# Shaping a minibinder for the NTF2 domain of nuclear RNA export factor 1

Our target is the NTF2 domain of rat nuclear RNA export factor 1: LVLHFLQQYYAIYDSGDRQGLLDAYHDGACCSLSTPSNPQNPVRHNLAKYFNDSRNVKKIKDTTTRFRLLKHTRLNVVAFLNELPKTHHDVNSFVVDISAQTSTLLCFSVNGVFKEVDGKSRDSLRAFTRTFIAVPASNSGLCIVNDELFV

We start from this minibinder: MSFRPPAKTRAAREFYAEMLENLIDDVRALIERSPDSDEGYPGDLARLLRALERLAREVRRLLQ

All structures here are computed, and every effect on binding is a prediction that no experiment has tested.

## The two helices

We begin with F15V, in the binder's first helix, and predicted binding is essentially unchanged. The phenylalanine lies against target P36, Q40, T129 and F150, whereas valine reaches only F150. Why losing that reach costs nothing is unclear from the contacts. The starting design remains the incumbent, the best design so far, on which each new variant is built.

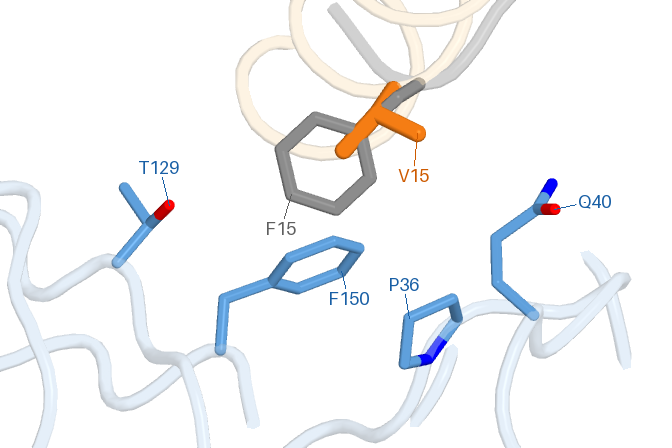
F15V beside target P36, Q40, T129 and F150, with the old side chain gray, the new one orange and target residues blue. Only one of the repeated predictions is pictured each time, with dashes for its possible hydrogen bonds; the text goes by what most predictions agree on, which may be fewer bonds.

Farther along that helix, R33I makes predicted binding stronger. Arginine rests on target F67 and H72 and hydrogen bonds to the histidine. Isoleucine gives up the bond but still touches both rings. A compact, nonpolar side chain may suit this aromatic patch because it covers the rings without drawing a charge out of water. This variant becomes the incumbent.

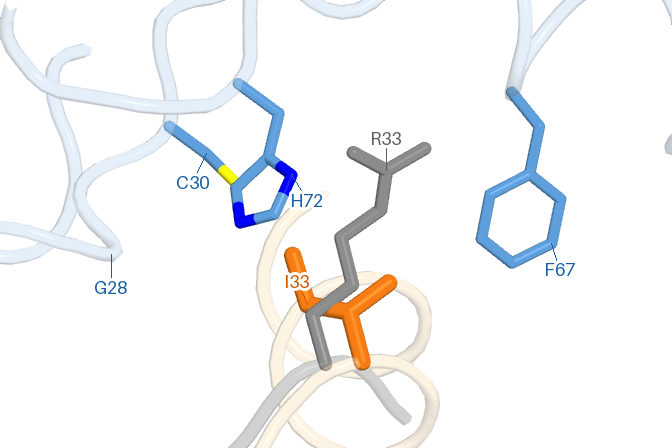
R33I with target G28, C30, F67 and H72.

Now cross to the second helix. With L48S, predicted binding is much weaker. Leucine nestles against target T102, L105 and I133, while serine only grazes A100 and L105. The likely problem is that a small polar group leaves a largely hydrophobic surface poorly covered. We keep the leucine.

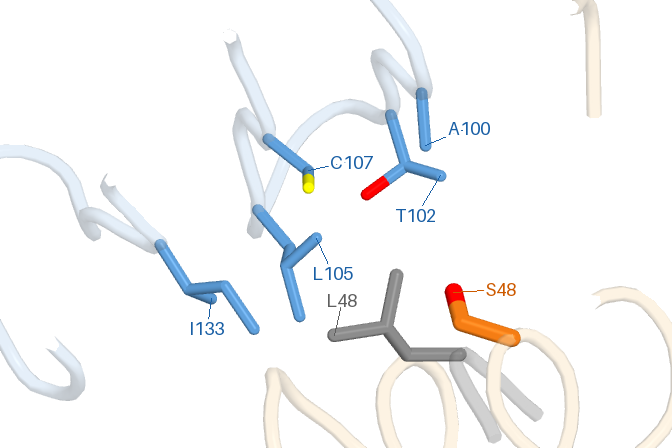
L48S amid target A100, T102, L105, C107 and I133.

F15L+M19Q+R47L involves both helices and leaves predicted binding about where it was. Binder L15 retains only target P36. Glutamine at 19 keeps methionine's contacts with target E148 and F150, adds T129, and hydrogen bonds to T131 and E148. At 47, leucine hardly reaches target T102, which arginine touches. Gains and losses may be cancelling, and none of these mutations is carried forward.

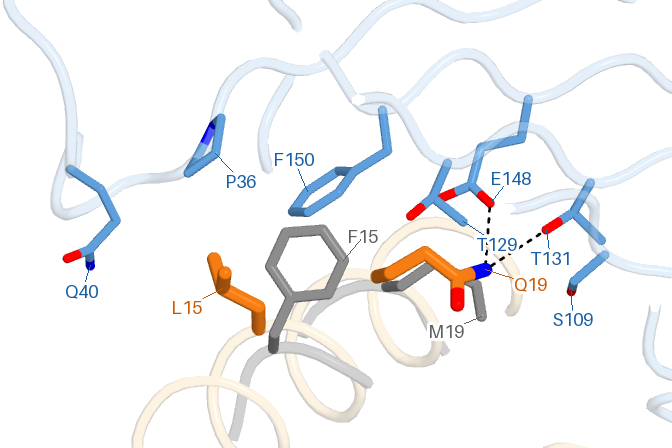
M19Q and F15L near target P36, T129, T131, E148 and F150.

## The middle of the first helix and its flanks

What about D26Q+A29M+L30Y? Predicted binding comes out stronger. At 26, glutamine loses aspartate's salt bridge to target R55 but preserves the hydrogen bonds to S32 and N146. Its amide, which can donate as well as accept, also bonds to the target backbone at C30 and D147, and the side chain touches L70.

Meanwhile, methionine at 29 extends alanine's contact with target F67 to R66 and L70, and tyrosine at 30 keeps leucine's contact with target V145 while adding C30 and N146. The larger side chains plausibly fill this region more completely, although we cannot divide the credit. All three join R33I in the incumbent.

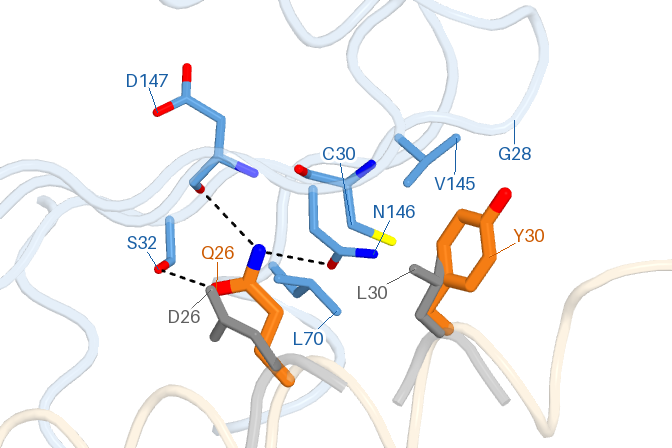
D26Q and L30Y among target C30, S32, L70, V145, N146 and D147.

Next comes F3Q+E18Y+I33H, for which predicted binding is far weaker. Binder Q3 lets go of target S99. Glutamate at 18 hydrogen bonds to target N56 and to both the side chain and backbone of S37; tyrosine exchanges that network for a bond to S34. Histidine at 33 stays on target F67 but loses H72. The disrupted network is a reasonable suspect, though any of the mutations could contribute. The incumbent stands.

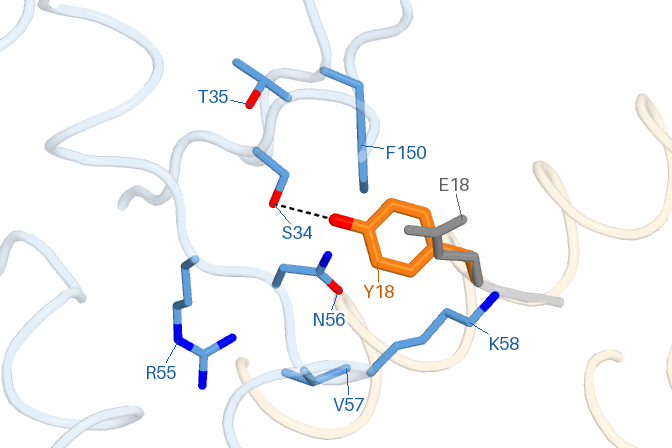
E18Y with target S34, N56, K58 and F150.

## Across the target's strands and neighboring loops

Y41S, in the second helix, gives weaker predicted binding. Tyrosine spans target T104, L105, V135 and V145, a mostly nonpolar patch, and serine merely brushes T104. Binder S34 and E39 pick up contacts elsewhere, but these apparently cannot make up for the missing ring. Tyrosine stays.

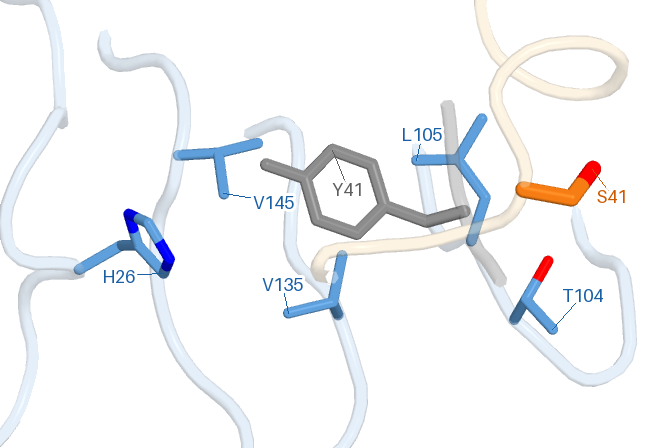
Y41S beside target H26, T104, L105, V135 and V145.

Back in the first helix, we try L23K, and predicted binding weakens. Lysine preserves leucine's contact with target T131, and its backbone still hydrogen bonds to target E148, but the packing against E148 disappears. You might expect a salt bridge with that glutamate, yet none appears. Lysine may therefore be bringing an unpaired charge into the interface, and we retain leucine.

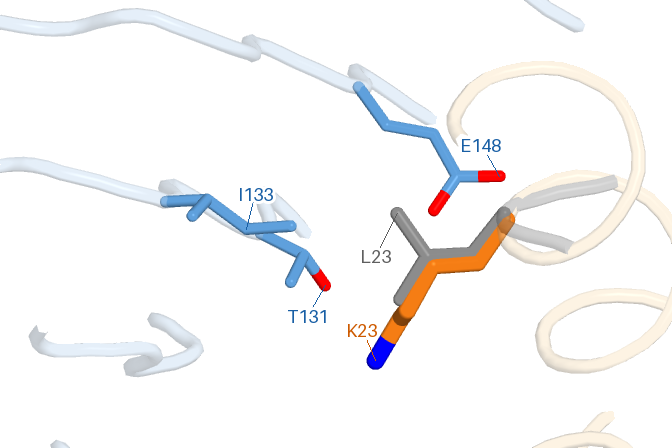
L23K near target T131, I133 and E148.

With S2G+R4P+A51I, there is little change in predicted binding. Binder position 2 only skims target I98 and S99, as either serine or glycine. Proline at 4 replaces arginine's salt bridge to target D97 with simple packing, and position 51 has no lasting target contact before or after. That salt bridge seems dispensable, at least in this combination. We leave the incumbent as it is.

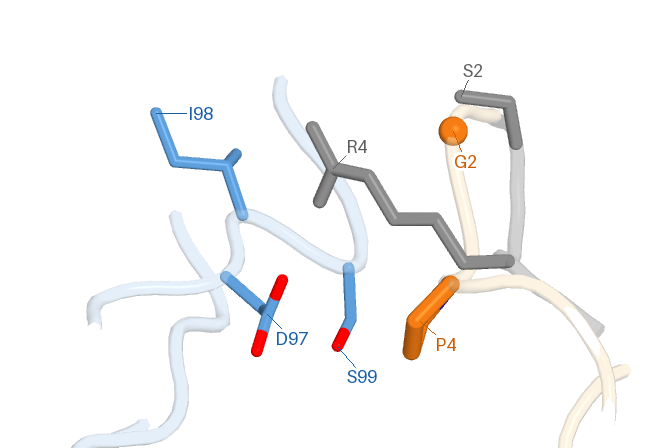
R4P and S2G alongside target D97, I98 and S99.

Turning to D44A, we find weaker predicted binding. This aspartate in the second helix hydrogen bonds to target T102 and T104 and leans on T102 and L105. Alanine makes only glancing contact with them. A carboxylate is a natural partner for threonine hydroxyls, while a methyl group cannot hydrogen bond, which probably explains some of the loss. Aspartate is kept.

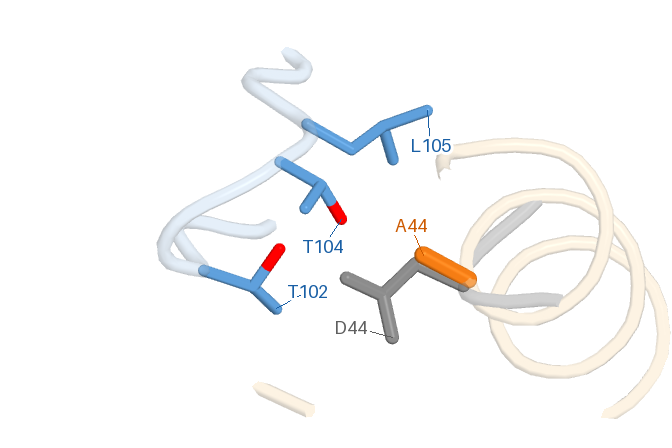
D44A with target T102, T104 and L105.

One position earlier, G43R makes predicted binding slightly stronger. Neither glycine nor arginine touches the target consistently, so the contacts do not explain this. Arginine generally favors a helix more than glycine does, and it might steady the second helix, but that is conjecture. The mutation enters the incumbent.

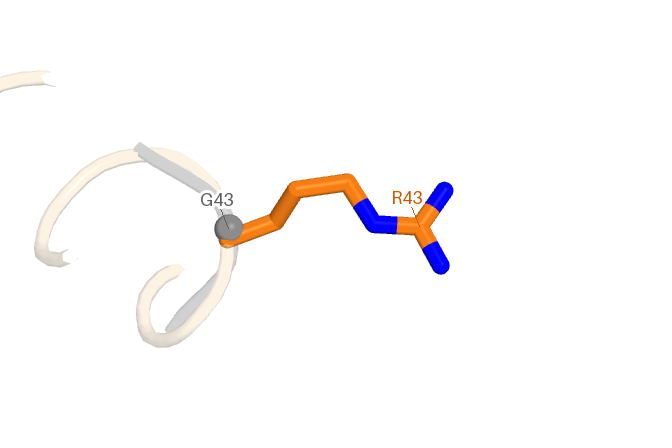
G43R on the binder, with no target residue near enough to be drawn.

## The first helix and the N-terminal loop

For M19Y+I33H+D44S, predicted binding is weaker. Tyrosine at 19 keeps methionine's contacts with target T129 and F150, adds E148, and hydrogen bonds to the side chain and backbone of T131. Serine at 44 preserves the bonds to target T102 and T104 but no longer packs against T102, and histidine at 33 again loses target H72. We cannot isolate the cause, but notice that extra hydrogen bonds do not guarantee a better variant. We set this one aside.

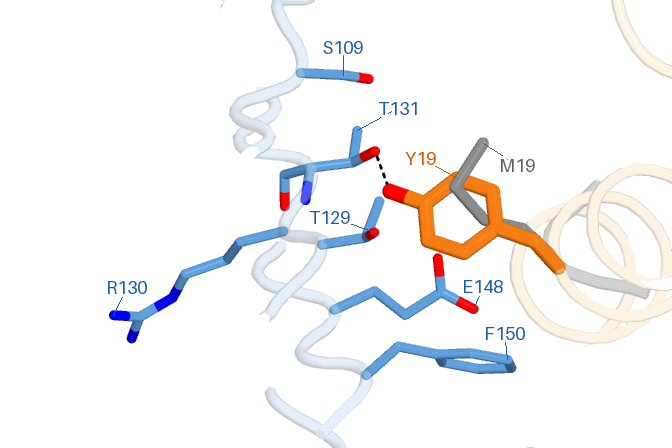
M19Y among target T129, R130, T131, E148 and F150.

F15L+Q26R+M29A leaves predicted binding much weaker. Binder L15 loses target T129, and A29 surrenders methionine's hold on target R66 and F67, scarcely reaching L70. Arginine at 26 looks well connected: it forms a salt bridge with target E148 and keeps the bonds to S32, N146 and D147. However, its bond to the target's C30 backbone goes, as do binder L23's contacts with E148. Lost packing and a disturbed neighbor may outweigh the new charge pair. The incumbent is unchanged.

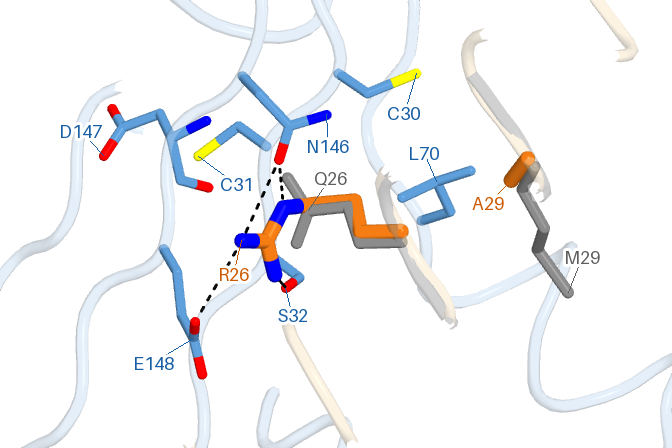
Q26R and M29A near target C30, S32, L70, N146, D147 and E148.

At the binder's N terminus we try M1W, and predicted binding is weaker. Methionine touches target A100, while tryptophan reaches A100, T102 and L105. Nearby, binder R4 gains packing against target D97 and binder F3 loses target S99. The bulky ring may shift the loop unfavorably, but the contacts offer no clear explanation. Methionine remains.

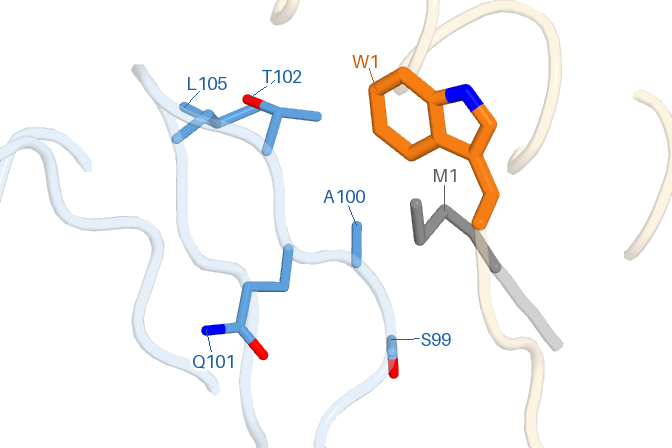
M1W beside target S99, A100, Q101, T102 and L105.

Now consider F15L on its own: predicted binding becomes weaker. Leucine holds target P36 and F150 but loses T129, and binder N22 stops packing against target V57 and F150. We keep phenylalanine. Remember, though, that valine is tolerated here in the starting design, as is leucine alongside M19Q+R47L. The value of the ring therefore seems to depend on the surrounding sequence.

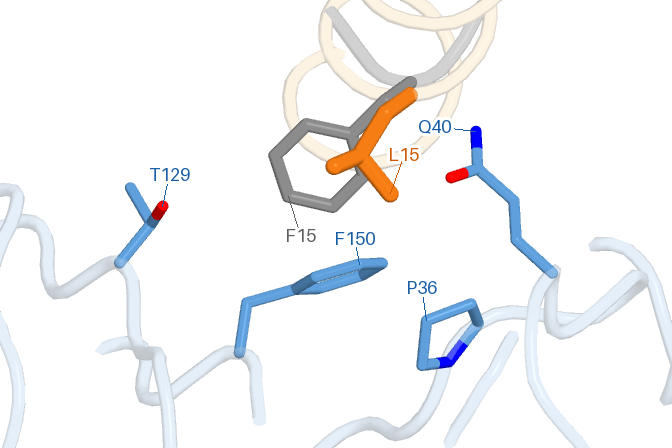
F15L with target P36, Q40, T129 and F150.

## Polar anchors and the second helix

When we combine F3Q+N22L+D44Q, predicted binding is far weaker. Binder Q3 again leaves target S99. Asparagine at 22 hydrogen bonds to target N56 and the backbone of V57; leucine sits against both but has no polar side chain to bond with. Glutamine at 44 keeps the bond to target T102 and trades T104 for S103. Losing the polar anchor at 22 could well matter, although it is never tested alone. We adopt none of these mutations.

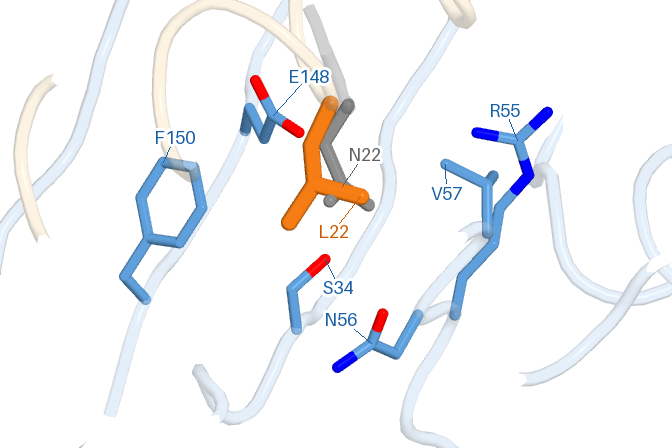
N22L amid target R55, N56, V57, E148 and F150.

With Y41F, predicted binding stays about the same. Phenylalanine covers target T104, L105, V135 and V145 just as tyrosine does, and also touches I133. Set beside Y41S, this suggests that the ring does the useful work and the hydroxyl adds little. The incumbent keeps its tyrosine.

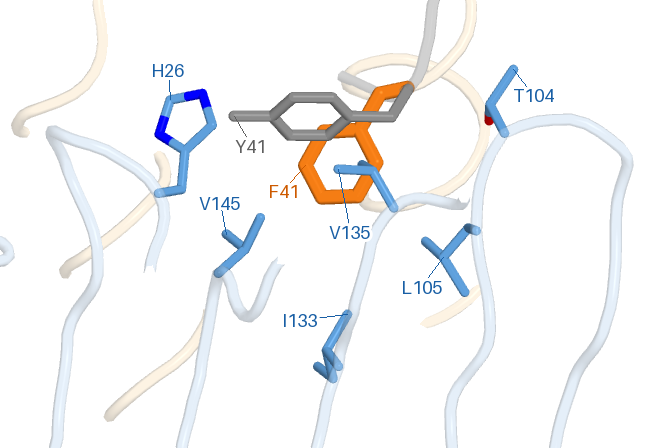
Y41F near target T104, L105, I133, V135 and V145.

## What this target wants from a binder

The best design overall carries D26Q+A29M+L30Y+R33I+G43R. Its predicted binding is much stronger than that of the starting design, and its interface is modeled with moderate confidence.

Here is its sequence: MSFRPPAKTRAAREFYAEMLENLIDQVRMYIEISPDSDEGYPRDLARLLRALERLAREVRRLLQ

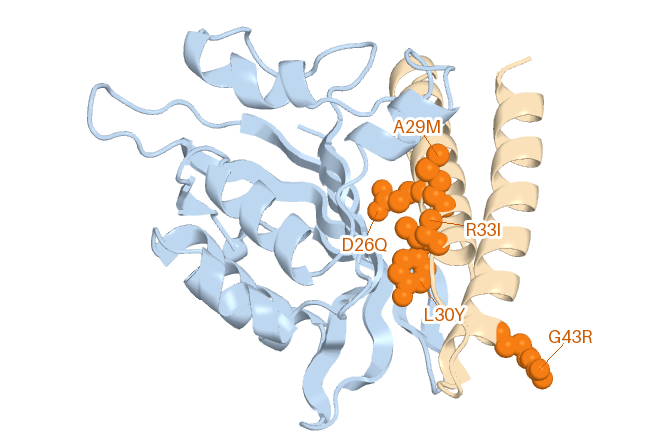
The whole final complex, with the target pale blue, the binder pale orange and side chains that differ from the start as orange spheres.

Along the binder's first helix, the predictions favor nonpolar coverage around target F67, with isoleucine at 33 as the clearest single improvement. They also favor, as a group, glutamine at 26 to bond with the target's strands, methionine at 29 to reach target R66, F67 and L70, and tyrosine at 30 to cover target C30 and V145. The polar anchors E18 and N22 on the binder look worth preserving, though that evidence comes from combined mutations. Leucine is preferred to lysine at 23, and phenylalanine to leucine at 15 in the final sequence.

On the second helix, the predictions favor an aromatic ring at 41 and leucine at 48 over the target's hydrophobic surface around L105, I133 and V135, with aspartate at 44 bonding to target T102 and T104. Arginine at 43 offers a small predicted benefit without steady target contact.

Finally, they argue against shrinking binder positions 41 or 48 to serine, stripping the polar group from 44, or placing tryptophan at 1. Be wary, too, of a new hydrogen bond or salt bridge that arrives with losses elsewhere. The favored designs extend their coverage of this target while keeping the hydrophobic packing and most of the polar anchors in place.